# Substitutions in a minibinder against a KTSC domain-containing protein

The target was a KTSC domain-containing protein. Its site comprised the N-terminal segment, a helix with both acidic and hydrophobic side chains, and nearby loops. All structures were modeled, so every effect on binding is a prediction rather than a measurement.

Target sequence: MKILEMAESSWIEFVERKDNDVILQTKSGYTYLIKRVPDDVWLEWNIAPSAGAYFVANIRNKYQINKVVG

Starting binder sequence: NLYSESDIIYYKKVVMPKGKTLTLILYKDKKGNGILVAESNFPLSKRIHKAIDLNFKKLDKMAKKKLGIKVVGIYYKTDKGKIYSKKKKNQ

Computed backbone of the complex, before any changes:
């Protein structure tokens, strides 16, 4: 039996919960720390049909985002 | 039990702090139809219900288009053992 998968984001590799923050890794190799993301937003993001569209609509201009060097 | 692991065709588990989890499942029933289930060990907010509904609408379309599977039921199972349905009427 074939397992269904949601379409992969064109640019997000993964998002990972870390304490109250979220680590965003891009497919291009950049890492960002998104500060103080509520649990319900993180959950909503994780189950969104498109992780990239969710980020643009609900994350990018609402939370502090730090580029992680190194 | 609503399903066994051998009947699962989509599975997504989200782990949250304090041991809270949400699992989204599409499984094939014994008639070959699809059943969507959201299992949680914590109460689901209205916002998260809407997010699950969006996910399930996408899975419904994908199951039909890619596998020819008709989704005939959508169920929520919470930490208190409460099971309720948003039954999908034939349309």
């Amino acid at each position: 039996m074939k397992i269904l998968e949601m379409a992969e984001s064109s640019w997000i590799e993964f998002v990972e919960r870390k304490d109250n923050d979220v680590i965003l890794q891009t497919k291009s190799g950049y890492t960002y720390l998104i500060k103080r993301v509520p649990d319900d937003v993180w959950l909503e993001w994780n189950i969104a049909p498109s992780a990239g569209a969710y980020f643009v609509a609900n994350i990018r201009n609402k939370y502090q985002i730090n580029k992680v060097v190194g | 039990n609503l399903y066994s692991e051998s009947d699962i065709i989509y599975y997504k588990k989200v782990v949250m702090p304090k041991g809270k989890t949400l699992t989204l499942i599409l499984y094939k029933d014994k008639k070959g139809n699809g059943i969507l289930v959201a299992e949680s060990n914590f109460p689901l907010s209205k916002r998260i219900h809407k997010a699950i509904d969006l996910n399930f609408k996408k899975l419904d379309k994908m199951a039909k288009k890619k596998l020819g599977i008709k989704v005939v039921g959508i169920y929520y199972k919470t930490d208190k053992g409460k099971i309720y349905s948003k039954k999908k009427k034939n349309q």

The 91-residue binder faced the site with two strands and a helix. Each design was built from and compared with the reference, the best binder up to that point.

## R47E and K58R

In the binder's helix, Arg47 formed a salt bridge with target Glu44, and Lys58 lay against target Met6 and Pro49. With R47E and K58R introduced, the binder was predicted to become much weaker. No reliable complex emerged. Placing a negative charge opposite Glu44 probably caused repulsion, although K58R may have contributed.

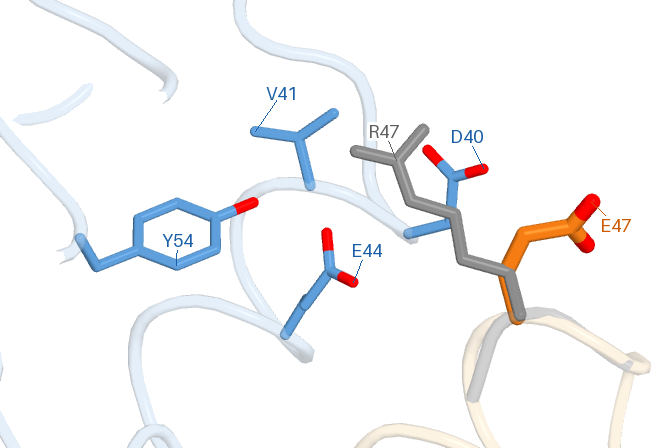
R47E, overlaid on the reference pose near target Asp40 and Glu44, with the old side chain gray, the new one orange and target residues blue. Each close-up shows one of several predicted models, with close polar atoms joined by dashes; the text follows the consensus of the predictions, so the two can differ.

## L22Y and K28L

On the binder's second strand, Leu22 touched target Leu43 and Ile47, while Lys28 had no consistent partner. The L22Y/K28L variant was expected to bind far less avidly than the reference. Its placement was uncertain, perhaps because a bulky ring with a hydroxyl fitted poorly against these aliphatic residues.

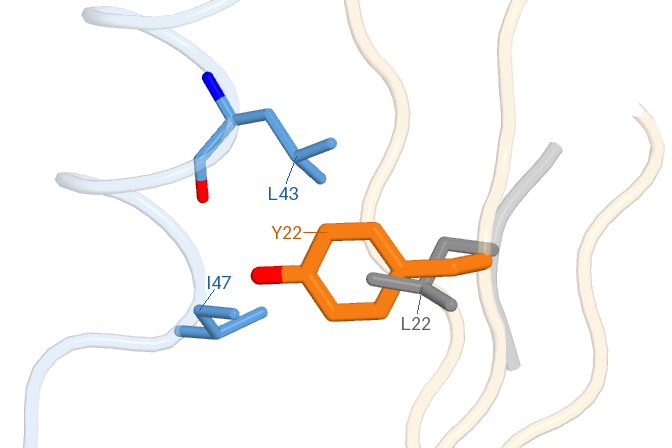
L22Y, overlaid on the reference pose beside target Leu43 and Ile47.

## M16L and I52R

Met16, on the binder's first strand, rested on target Leu43, and helix residue Ile52 only grazed target Ile47. According to the model, M16L with I52R left binding essentially unaffected, and the reference was retained. Leu16 met target Asp39 instead, while binder Leu22 lost contact with Ile47. Arg52 remained peripheral, which may explain why its charge was tolerated.

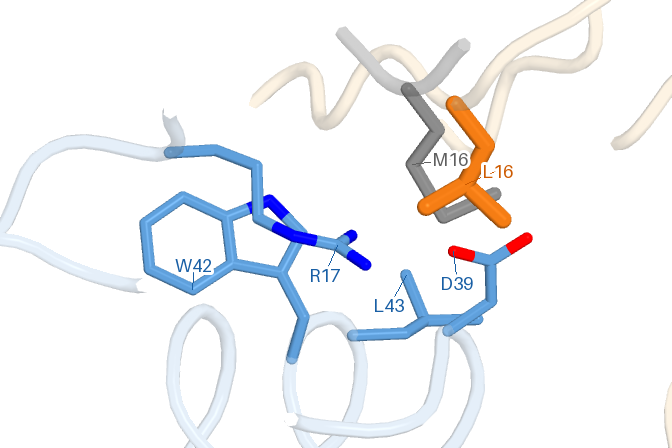
M16L with target Asp39, Trp42 and Leu43.

## V14Y, P17R and F42T

On the first strand, binder Val14 contacted target Leu43 and Asn46, and Pro17 brushed target Asp39. Binder loop residue Phe42 also touched Leu43. Once V14Y, P17R and F42T were introduced, predicted binding became much weaker, with no dependable pose. Tyrosine may have crowded the target helix while threonine removed hydrophobic cover from Leu43.

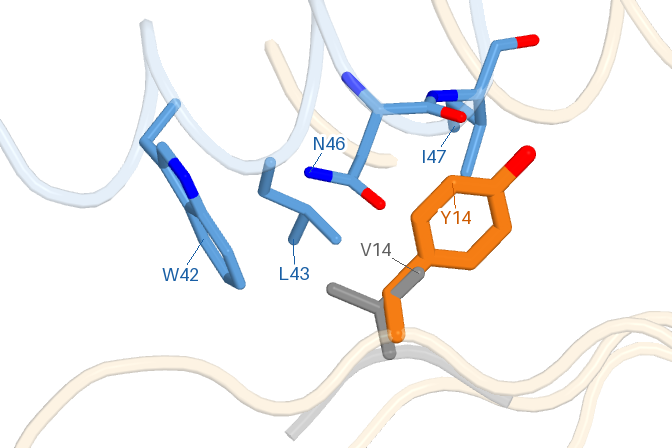
V14Y, overlaid on the reference pose near target Leu43 and Asn46.

## M16W and L24F

Binder Met16 and Leu24 lay against target Leu43 and Ile47, respectively. The M16W/L24F variant was predicted to bind far less avidly than the reference and could not be placed with confidence. Both substitutions added rigid rings where the strands met the target helix, suggesting a shortage of room.

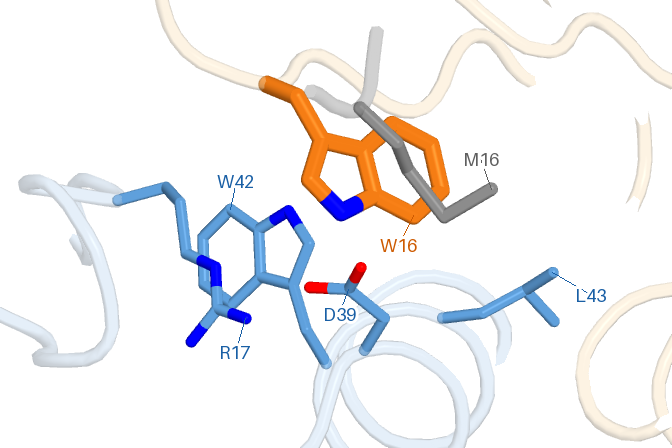
M16W with target Asp39, Trp42 and Leu43.

## D7V and M62V

Binder loop residue Asp7 scarcely reached target Met1, and helix residue Met62 touched target Met6. In the model, D7V with M62V decreased binding. Val7 now rested on Met1 and Val62 on target Leu4, while binder Tyr10 switched from Leu4 to Met6. Short, branched valine may have filled this region less well than methionine, and it is also less favorable in helices.

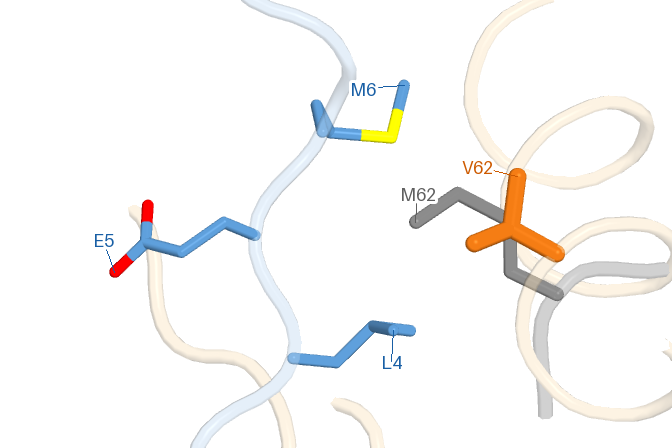
M62V with target Leu4, Glu5 and Met6.

## L22R and F42Y

Binder Leu22 and Phe42 both contacted target Leu43, with Leu22 also reaching target Ile47. With L22R and F42Y in place, the binder was predicted to become much weaker. No credible complex formed. A charge and a hydroxyl were probably costly to bury against this hydrophobic patch.

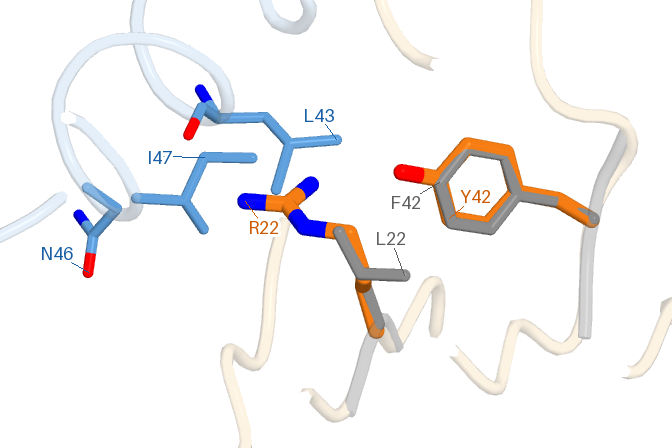
L22R and F42Y, overlaid on the reference pose near target Leu43 and Ile47.

## R47Y and N55F

In the binder's helix, Arg47 paired with target Glu44, and Asn55 hydrogen-bonded to the backbone of target Ile47. The R47Y/N55F variant was expected to bind less avidly than the reference. Tyr47 hydrogen-bonded to Glu44 but offered no charge. Phe55 contacted target Met6 and Ile47, while binder Leu22 and Leu24 lost Ile47. The missing salt bridge and disturbed packing plausibly outweighed the new contacts.

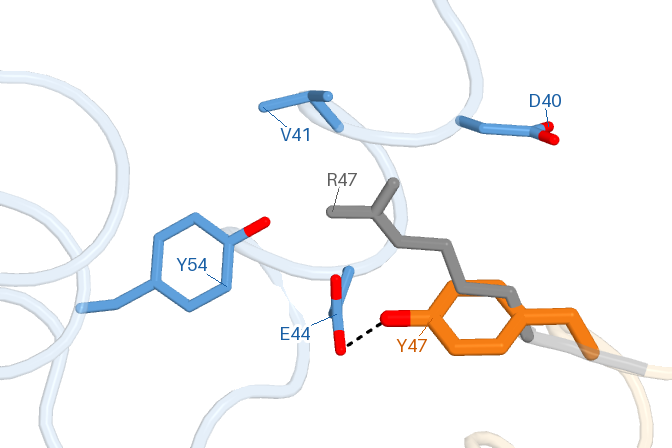
R47Y with target Asp40 and Glu44.

## P17N and L54I

Binder Pro17 lay at the fringe of target Asp39, and helix residue Leu54 touched target Pro49. According to the model, P17N with L54I increased binding, and this design became the reference.

Asn17 hydrogen-bonded to target Asn20, lay against Asp39 and formed a backbone hydrogen bond with it. Ile54 kept the Pro49 contact. Binder Lys20 gained a salt bridge with Asp39, and binder Val15 a backbone hydrogen bond with target Trp42. Unlike proline, asparagine has a backbone NH and a polar side chain, which may have helped anchor the strand, although neither substitution was tested alone.

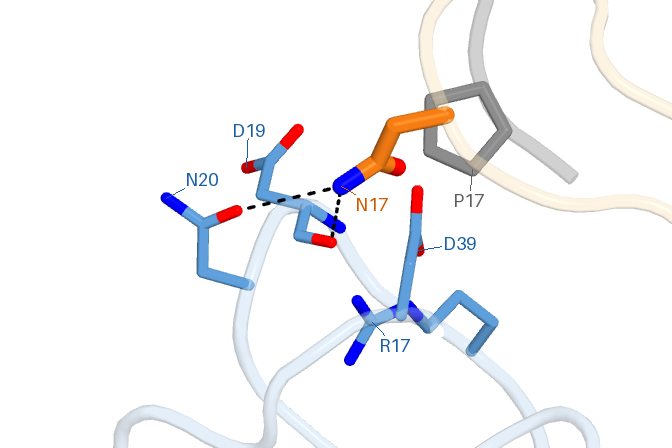
P17N with target Asp19, Asn20 and Asp39.

## M16A, N17P and M62K

In the new reference, binder Met16 touched target Asp39 and Leu43, Asn17 bonded to target Asn20 and Asp39, and Met62 contacted target Leu4 and Met6. Once M16A, N17P and M62K were introduced, the binder was predicted to be neither tighter nor weaker, so the reference stood.

Ala16 still reached Leu43, and Lys62 kept methionine's partners, presumably through its long aliphatic stem. Pro17 gave up the hydrogen bonds but rested on target Arg17 and Asp39, while binder Leu22 and Phe42 regained contacts with the target helix. The bonds at position 17 therefore appeared replaceable by packing.

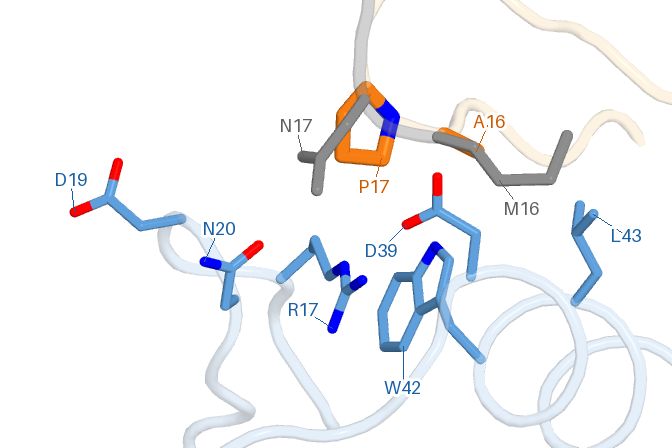
N17P and M16A with target Arg17, Asn20, Asp39 and Leu43.

## D7R, K12N and L67G

Binder Asp7 grazed target Met1, Lys12 on the first strand touched target Asn46, and helix residue Leu67 covered target Lys2 and Leu4. The D7R/K12N/L67G variant was predicted to bind less avidly than the reference. Arg7 and Gly67 had no stable partners, and Asn12 hardly reached the target. Binder Ile9, Tyr10 and Leu59 also lost side-chain contacts with target Leu4 or Met6, suggesting a looser hold on the N-terminal segment.

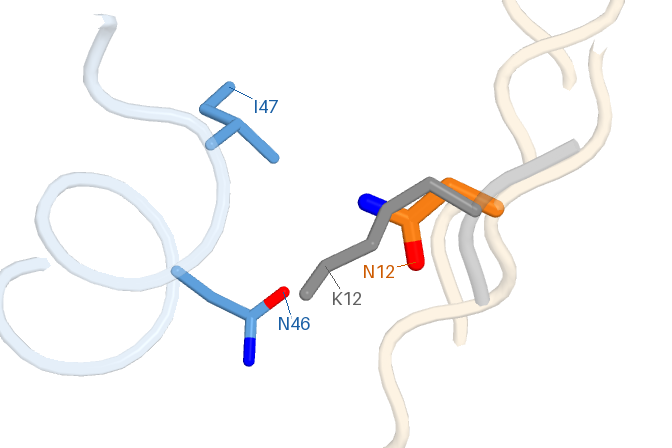
K12N with target Asn46 and Ile47.

## V14Y and K20H

Binder Val14 sat against target Leu43 and Asn46, and Lys20, on the second strand, paired with target Asp39. In the model, V14Y with K20H greatly decreased binding and left the pose unresolved. Mostly uncharged histidine would weaken the salt bridge, but the recurrence of tyrosine at position 14 also pointed to crowding.

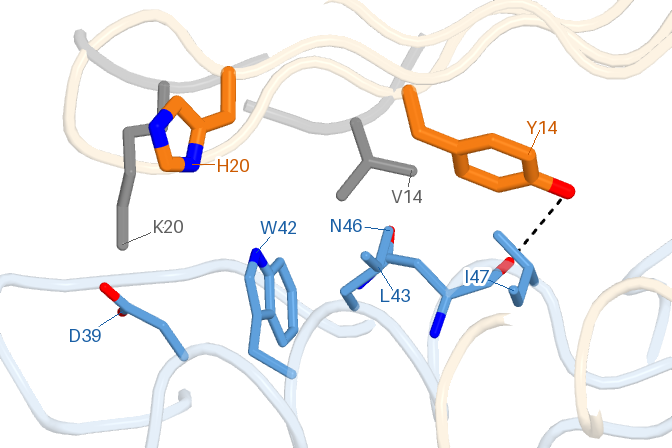
V14Y and K20H with target Asp39, Leu43 and Asn46.

## I48V and I52R

In the binder's helix, Ile48 contacted target Asp40 and Leu43, and Ile52 skimmed target Ile47. With I48V and I52R introduced, predicted binding became weaker. Both positions kept their partners, but binder Asn17 lost its hold on target Asp39, and binder Arg47 lost a salt bridge with Asp40. Because I52R had been tolerated in another background, the smaller valine was the likelier cause.

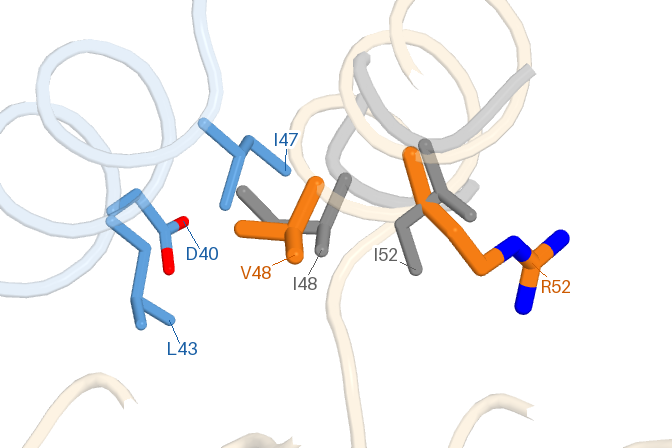
I48V and I52R with target Asp40, Leu43 and Ile47.

## V14Y, K28Y and A51S

Binder Val14 touched target Leu43 and Asn46, Lys28 had no regular partner, and helix residue Ala51 sat against target Glu44 and Ile47. The V14Y/K28Y/A51S variant was expected to bind far less avidly than the reference. Like the earlier designs carrying Tyr14, it gave no trustworthy pose. That pattern implicated the large ring, although serine's hydroxyl may also have been unfavorable beside Ile47.

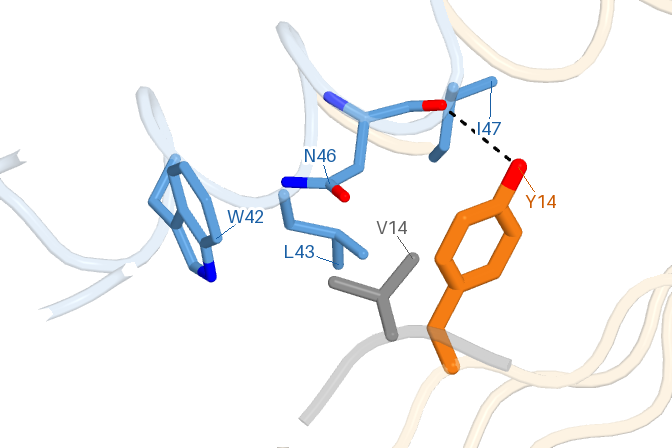
V14Y with target Trp42, Leu43, Asn46 and Ile47.

## K20D and M62F

Binder Lys20 formed a salt bridge with target Asp39, and Met62 lay on target Leu4 and Met6. According to the model, K20D with M62F sharply decreased binding. The binder shifted, neither new residue held a lasting contact, and binder Ile9 lost its backbone hydrogen bond with Leu4. Repulsion from Asp39, a poorly fitting ring, or both could have displaced it.

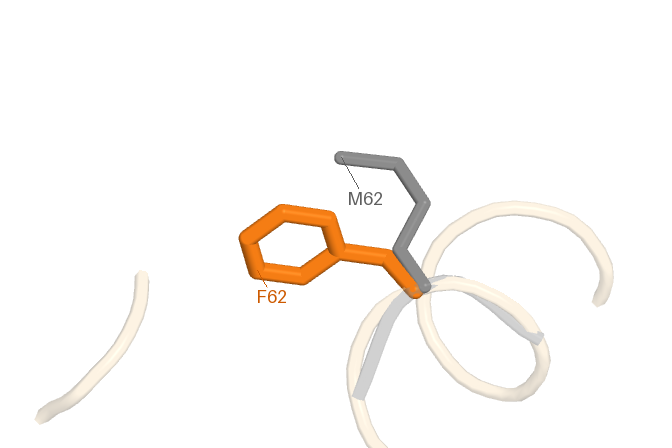
M62F, with the previous binder overlaid on the new pose and no target residue close enough to be drawn.

## V15F, R47W and K58R

Binder Val15 formed a backbone hydrogen bond with target Trp42, Arg47 paired with target Asp40 and Glu44, and Lys58 touched target Met6. Once V15F, R47W and K58R were introduced, the binder was predicted to become much weaker, with no well-defined complex. Losing the positive charge at position 47 was again a plausible cause, but added bulk and K58R could not be excluded.

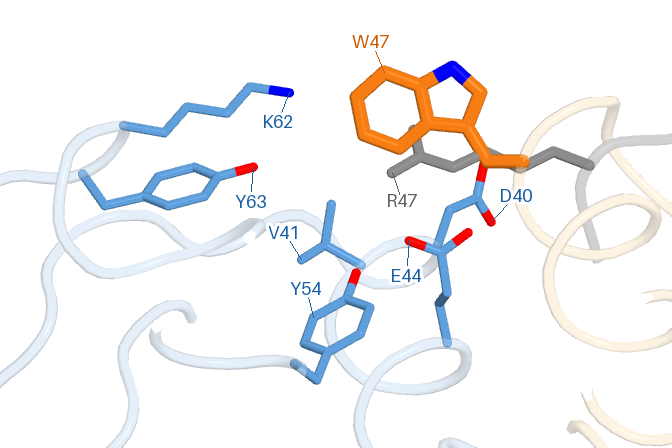
R47W with target Asp40, Glu44 and Tyr54.

## N17H, N55A and L67M

Binder Asn17 bonded to target Asn20 and Asp39, Asn55 bonded to the backbone of target Ile47, and Leu67 covered target Lys2 and Leu4. The N17H/N55A/L67M variant was predicted to bind more avidly than the reference and replaced it.

His17 preserved asparagine's interactions and added hydrogen bonds to Asp39 and the backbone of target Asp19. Ala55 traded a hydrogen bond for nonpolar contact with Ile47, and Met67 kept leucine's partners. Binder Lys20 lost its salt bridge. Histidine's wider polar network and alanine's preference for helices may both have helped, but their contributions were not separated.

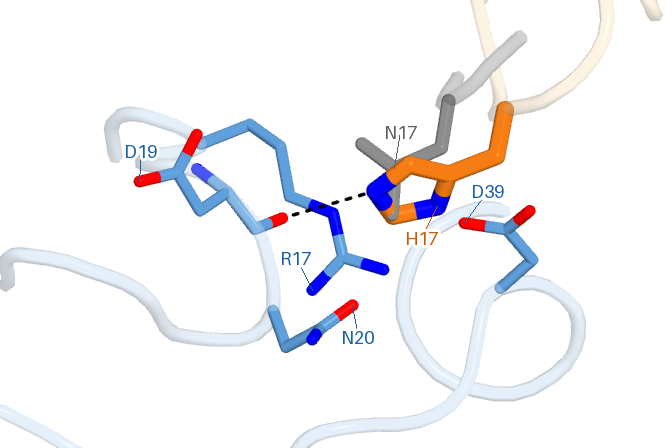
N17H with target Asp19, Asn20 and Asp39.

## The resulting design

The best design overall carried P17H, L54I, N55A and L67M. It was predicted to bind more tightly than the starting binder, with a confidently modeled interface.

Final binder sequence: NLYSESDIIYYKKVVMHKGKTLTLILYKDKKGNGILVAESNFPLSKRIHKAIDIAFKKLDKMAKKKMGIKVVGIYYKTDKGKIYSKKKKNQ

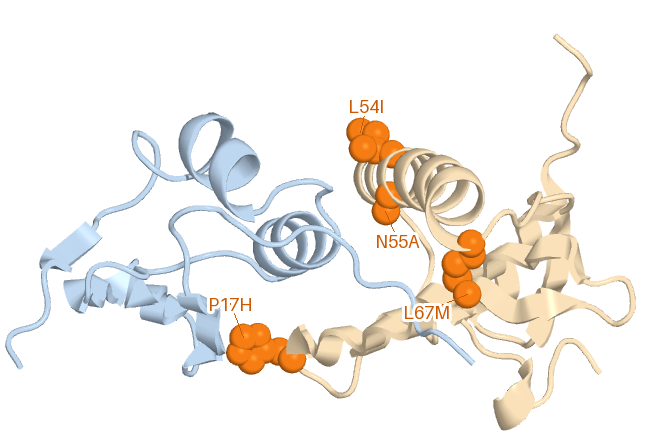
The final complex, with the target pale blue, the binder pale orange and side chains that differ from the start as orange spheres.

## What the target favored

Because substitutions came in groups, these preferences are inferences. Around target Leu43 and Ile47, the predictions favored closely fitting aliphatic binder residues: Val14, Leu22, Leu24, Ile48, Ala51 and Ala55. Position 16 tolerated methionine, leucine or alanine.

At the polar edge, they favored binder Arg47 opposite target Asp40 and Glu44, and binder His17 among target Asp19, Asn20 and Asp39. Along the target's N-terminal segment, they favored backbone pairing of binder Ile9 with target Leu4, and long, flexible side chains such as methionine at binder positions 62 and 67. Binder Ile54 and Lys58 covered target Pro49.

The predictions argued against aromatic rings at binder positions 14, 16, 22, 24, 55 and 62, a charge at 22, and acidic residues at 20 or 47. They also disfavored replacing Arg47 with a neutral ring or shortening the side chains at 48, 62 and 67.